User: The target is an acyl-CoA thioesterase domain-containing protein from Catenulispora: MSEPFYRRVGDTAFEPTQATESPWDQSLQHGGPPSALLLGEIEKVTAGHGRIASAQIDFLGVIPRKTGTVEVRTLRPGRRVRLDAATLTIDGKVAAEARCWTIATNPGAEKQVEHRTVALPAIPDAAPDLSLIH
The starting design is a 91-residue minibinder: SSFRELMRELLEKLLRRLEELEEKGETEEENIREAIREFFEDIKRLKEENNFSEEEEEAIDRVMARFNVELPPNLEIEAVKDFVRQLLPDF

Predicted structure:
Amino acid sequence: MSEPFYRRVGDTAFEPTQATESPWDQSLQHGGPPSALLLGEIEKVTAGHGRIASAQIDFLGVIPRKTGTVEVRTLRPGRRVRLDAATLTIDGKVAAEARCWTIATNPGAEKQVEHRTVALPAIPDAAPDLSLIH
Amino acid sequence: SSFRELMRELLEKLLRRLEELEEKGETEEENIREAIREFFEDIKRLKEENNFSEEEEEAIDRVMARFNVELPPNLEIEAVKDFVRQLLPDF
Repeated sequence: MSEPFYRRVGDTAFEPTQATESPWDQSLQHGGPPSALLLGEIEKVTAGHGRIASAQIDFLGVIPRKTGTVEVRTLRPGRRVRLDAATLTIDGKVAAEARCWTIATNPGAEKQVEHRTVALPAIPDAAPDLSLIH
Repeated sequence: SSFRELMRELLEKLLRRLEELEEKGETEEENIREAIREFFEDIKRLKEENNFSEEEEEAIDRVMARFNVELPPNLEIEAVKDFVRQLLPDF
């Protein structure tokens, strides 16, 4: 069984394991683990509402292999479509941010949208690399 | 001007090293990986030897982050050279 990327060490605090190590610099994380962490924390907030329809992850700088905190906030509330963000902060500096559009997974609600010709909010212009979400 | 020139010099040094590996037929993944690790060490040294502004430090960190995010696990010499070339116009 492979080692997990993170150990939760507080309500919002996560300690990276060696599995997060960048191939270029062992003091840094590569991009996959932080992406999975941010999206996973968003999904804990949105799972009862729907499924992620699209995601964008911005890496604002290098991500040290140090304990970080993840804060999730709702940017646009909504019953059919919502926008949530998560930020990873290490040493008081935001290192990465994810933004996710979540669409209701209730088949009736989804059919209702289609039958009513309701315009959905725009998907972010930059297509996320969905391989980083999984 | 000094910041941009220094960054360009390090990226060009990495590109020249990759080209040298290719010319000598020494394009094993580990050799490519070592070249990138040396670039990261050069970046660290550059930051230690200069008093870059916060904005310049952030620009350096974004370049390093792109290596951590955008390079595939299978290192192919031409793909890595192309990736480095994509960074040069920024400087």
Where do they meet?

Model: Mostly at the target's loops. Target W24 touches binder R33, I36, R37 and F40 in helix 2, F67 in helix 3, and loop residues L71 and L75. Binder K44 forms a salt bridge with target D25, while helix 3 also reaches target S22, G31, F59 and G61. Every structure and outcome here is computed, and none is measured.

User: In what direction, if any, would R37Y+F40V move binding?

Model: Sharply downward, the predictions say. In helix 2, R37 hydrogen-bonds to the target's P23 backbone and lies against W24, while F40 covers target W24 and D25. The variant has no reliable pose, so either mutation could be responsible.

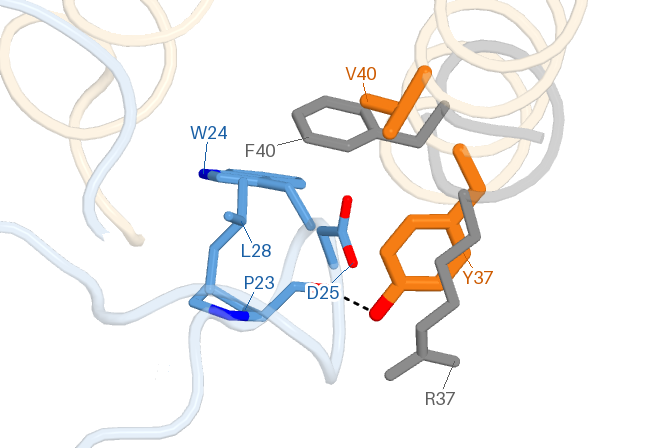
R37Y+F40V near target P23, W24 and D25, with old side chains gray, new ones orange and target residues blue. Only one of the repeated predictions is pictured each time, with dashes for its possible hydrogen bonds; the text follows the consensus of the predictions, so the two can differ.

User: Tell me if N68S compromises binding.

Model: Yes, predicted binding is severely compromised. N68, in helix 3, hydrogen-bonds to target S22 and pairs backbone to backbone with target G31. The variant cannot be placed confidently; serine may be too short to fill this spot.

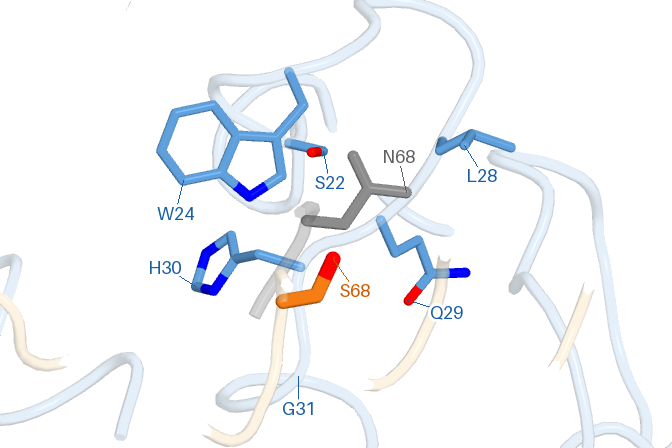
N68S beside target S22 and G31.

User: Does R33M+R62W+N68Q+V69G impair binding?

Model: Yes, it is predicted to impair it badly. The mutations alter binder R33 on target W24, N68 at target S22, V69 on target F59, and the peripheral R62. Glycine could cost both packing and helix stability, but no dependable pose emerges to show which change matters.

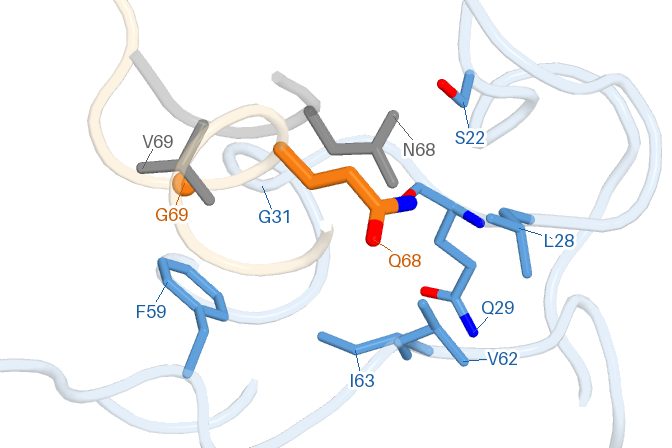
N68Q and V69G near target S22, G31 and F59.

User: Does R33Y+E58K+D61E+L75Y gain or lose affinity compared with the parent sequence?

Model: It loses predicted affinity. Binder R33 and L75 flank target W24, whereas in helix 3, E58 only grazes target K93 and D61 grazes target G61 and V62. Two tyrosines might crowd the tryptophan, though the variant's placement is too uncertain to tell.

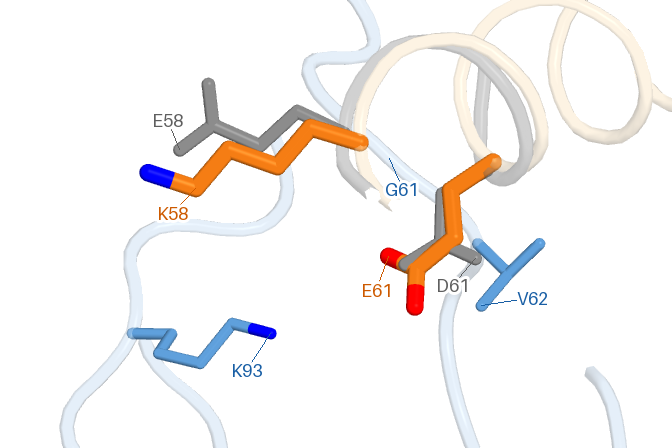
D61E and E58K near target G61, V62 and K93.

User: Is R37Q+P73Q an improvement or a regression?

Model: A predicted improvement, and it becomes the parent sequence. Like arginine, binder Q37 bonds to the target's P23 backbone and rests on W24, so that bond needs no positive charge. Loop position 73 makes no lasting contact before or after, leaving the gain unexplained.

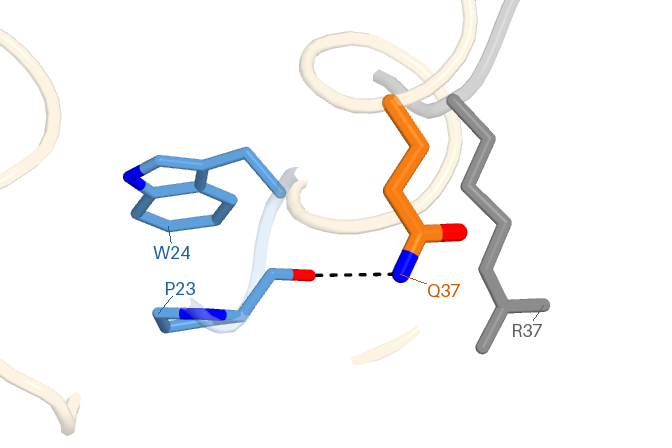
R37Q beside target P23 and W24.

User: Which way, if any, would L75P move binding?

Model: Strongly upward in the predictions, so it is carried forward. Proline keeps leucine's contact with target W24, while binder F40 newly reaches target L28 and binder Q73 reaches target P23. Because proline restricts the backbone, it may hold this loop in a shape that fits the site.

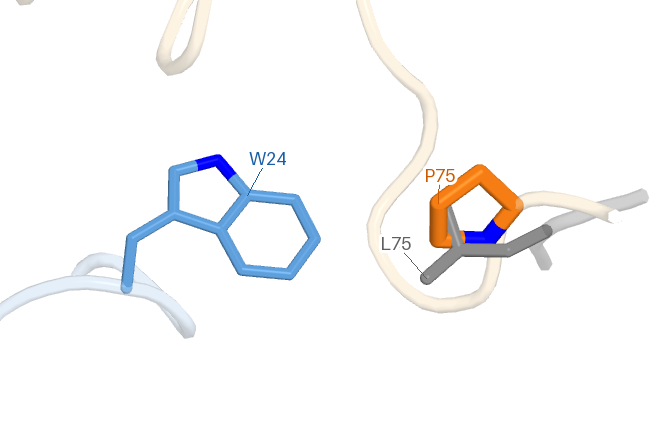
L75P beside target W24.

User: Tell me if D61Y+Q73E compromises binding.

Model: No, predicted binding is about the same, and the parent sequence stays. Binder Y61 settles against target V62, which aspartate hardly reaches, while binder E73 keeps target P23 but loses H30. These changes may cancel, or both may matter little.

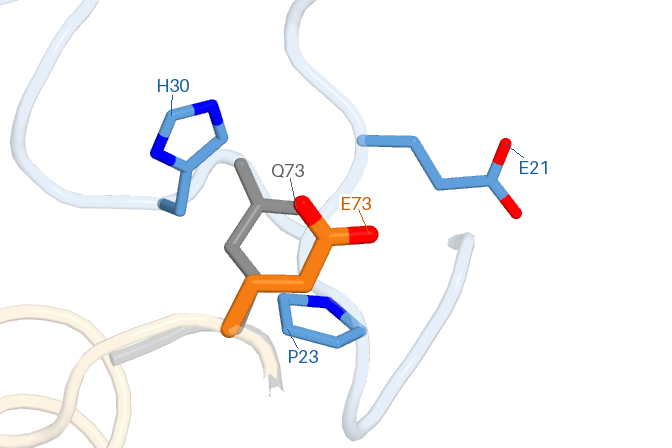
Q73E near target E21, P23 and H30.

User: Does R33Q+Q37E+L71P+P72K impair binding?

Model: Yes, heavily, according to the predictions. All four binder positions border target W24, although P72 only brushes it. No convincing pose results. Reshaping the loop could disturb the packing, and E37 could repel target D25, but neither effect is isolated.

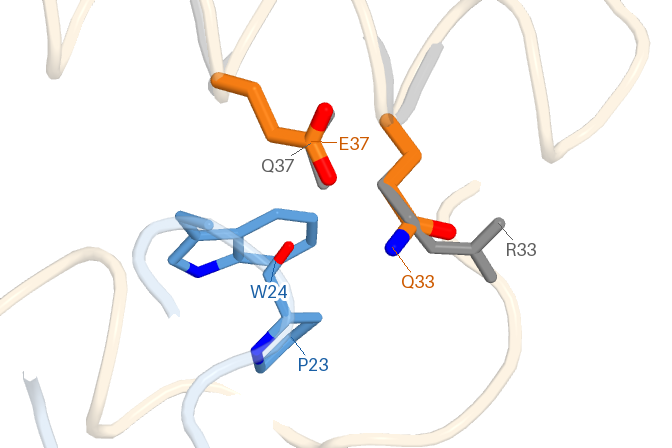
Q37E and R33Q near target P23 and W24, with the variant laid onto the earlier design's pose.

User: Does R17A+E38Q+D61E+A65V gain or lose affinity?

Model: It gains predicted affinity and becomes the parent sequence. In helix 3, the longer E61 lies against target G61 and V62 and hydrogen-bonds to the V62 backbone. Binder V65 extends alanine's contact with target G61 to V62 and T117, though binder F40 loses target L28. Positions 17 and 38, in helices 1 and 2, make no steady contact, so the helix 3 pair is the likelier source of the gain.

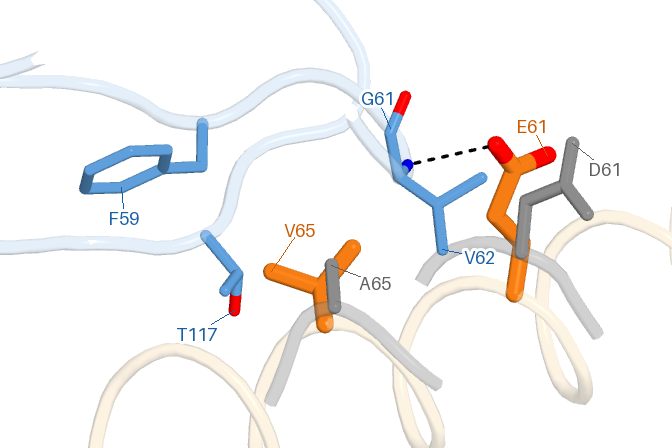
A65V and D61E against target G61, V62 and T117.

User: Is E61D+N68L an improvement or a regression?

Model: A predicted regression. The shorter binder D61 falls out of contact with target G61 and V62. Binder L68 keeps the backbone bond to target G31 but trades the S22 hydrogen bond for packing on W24 and V62. A hydrogen bond from binder Q73 to target H30 also goes. The lost polar contacts may outweigh the added packing.

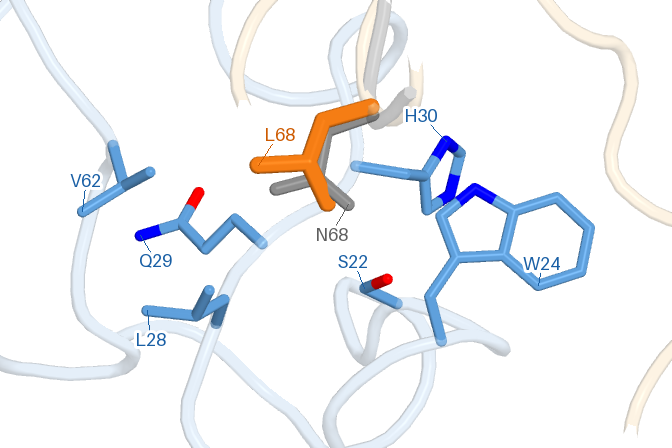
N68L among target S22, W24 and V62.

User: In what direction would I36A+F40M+V65M+R66L move binding?

Model: Steeply downward, as modelled. Binder A36 and M40 still touch target W24, but M40 loses D25. Binder M65 shifts from target V62 and T117 toward F59, L66 loses arginine's faint touch on T117, and N68 loses its backbone bond to target G31. Thinner packing around the tryptophan and a displaced helix 3 are both plausible causes.

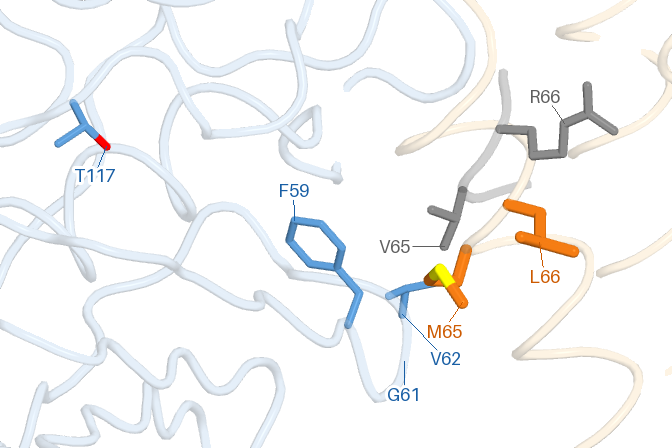
V65M and R66L near target F59, G61, V62 and T117.

User: Tell me if F67Y compromises binding.

Model: Yes, predicted binding suffers greatly. This helix 3 position keeps its backbone hydrogen bond to target W24, but binder M64 loses target V62 and binder Q73 loses its bond to target H30. The added hydroxyl may fit poorly and shift neighbouring residues.

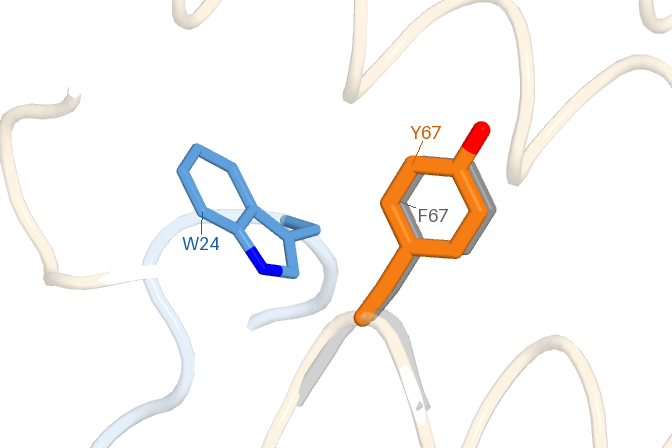
F67Y beside target W24.

User: Does Q37M+E61L impair binding?

Model: Yes, predicted binding is impaired. Binder M37 still touches target W24 and binder L61 still touches target V62, but the hydrogen bonds to the target's P23 and V62 backbones disappear, along with the G61 contact. Nonpolar side chains cannot replace those bonds, which probably contributes to the loss.

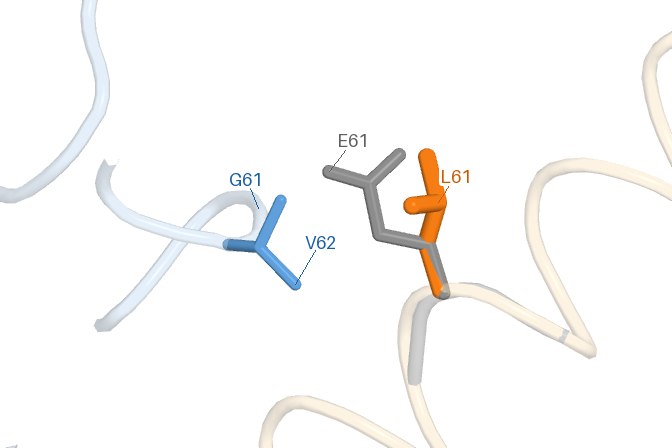
E61L beside target G61 and V62.

User: Does Q37R+M64L+N68L+V80A gain or lose affinity?

Model: Neither; predicted affinity is roughly conserved, and the parent sequence stays. Binder R37 loses the bond to target P23, L64 keeps target V62, and L68 again exchanges the S22 bond for packing on target W24 and V62. Position 80, in helix 4, makes no contact. Binder R33 and P75 leave target W24, and F67 packs on it instead of hydrogen-bonding. The new packing may compensate, so the bonds to P23 and S22 appear dispensable in some settings.

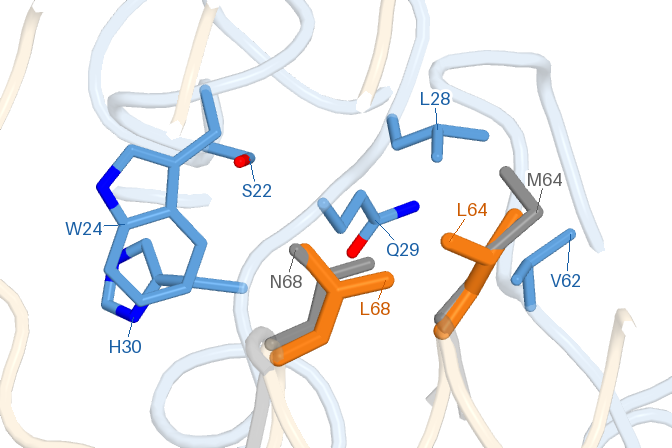
N68L and M64L near target S22, W24 and V62.

User: Is F67V an improvement or a regression?

Model: A large predicted regression. Binder V67 scarcely reaches target W24 and loses the backbone bond to it. Binder L71 also leaves W24, and N68 loses its bond to target G31. Since tyrosine fares badly too, phenylalanine's size and nonpolar ring seem to support this whole stretch.

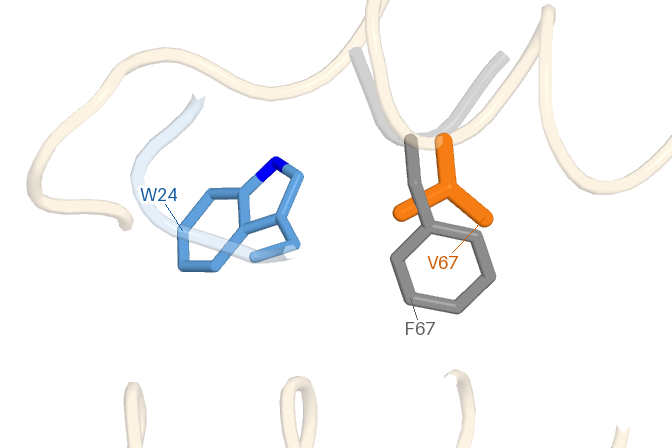
F67V beside target W24.

User: Which way would I36E+E61M+P72G+Q73L move binding?

Model: Far downward in the predictions, with no trustworthy pose. Binder E36 puts a charge where isoleucine meets target W24, M61 and L73 lack the polar groups that bond to target V62 and H30, and G72 probably loosens the loop. Any of these could contribute.

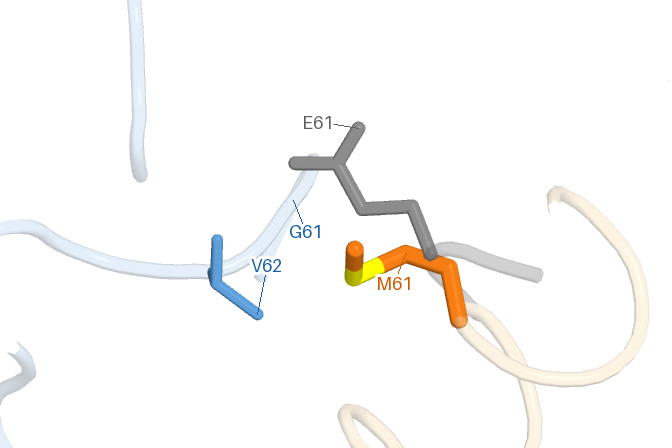
E61M near target G61 and V62.

User: Tell me if Q37R+M64L+V65A+Q73P compromises binding.

Model: Yes, it is predicted to weaken binding. Binder R37 and L64 preserve their positions' contacts. However, A65 loses target V62 and T117, P73 loses target H30, and binder E61 slips off target G61. Since Q37R and M64L also occur in a design that matches the parent sequence, the changes at 65 and 73 are the likelier causes.

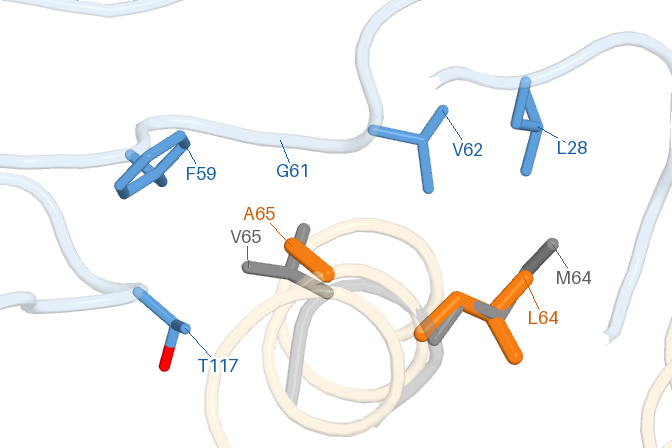
V65A and M64L near target G61, V62 and T117.

User: Which design is best overall?

Model: The one carrying R17A+R37Q+E38Q+D61E+A65V+P73Q+L75P. It has a confidently modelled interface and is predicted to bind far better than the start: SSFRELMRELLEKLLRALEELEEKGETEEENIREAIQQFFEDIKRLKEENNFSEEEEEAIERVMVRFNVELPQNPEIEAVKDFVRQLLPDF

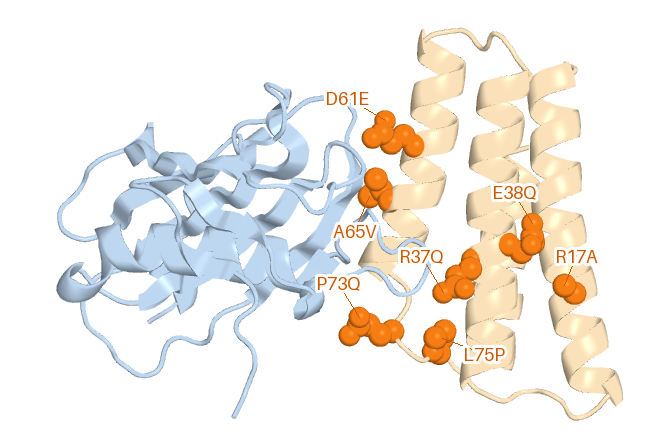
The whole final complex, with the target pale blue, the binder pale orange and side chains that differ from the start as orange spheres.

User: What does this target want from a binder?

Model: The predictions favor a close enclosure of target W24 by binder R33, I36, Q37, F40, L71 and P75, with K44 pairing with target D25. The best-isolated preferences are proline over leucine at binder position 75, phenylalanine over tyrosine or valine at 67, and asparagine over serine at 68.

Along helix 3, they favor glutamate at 61, long enough to reach the target's V62 backbone, and compact nonpolar valines at 65 and 69, against target G61, V62, T117, F59 and H115. Binder M64 adds packing on target V62. Glutamines at binder 37 and 73 supply hydrogen bonds to target P23 and H30. These preferences are less certain, because they come from combined mutations.

The predictions argue against replacing F67 or shortening N68. More tentatively, they disfavor shrinking or charging the nonpolar residues around target W24, and giving up hydrogen bonds without compensating packing.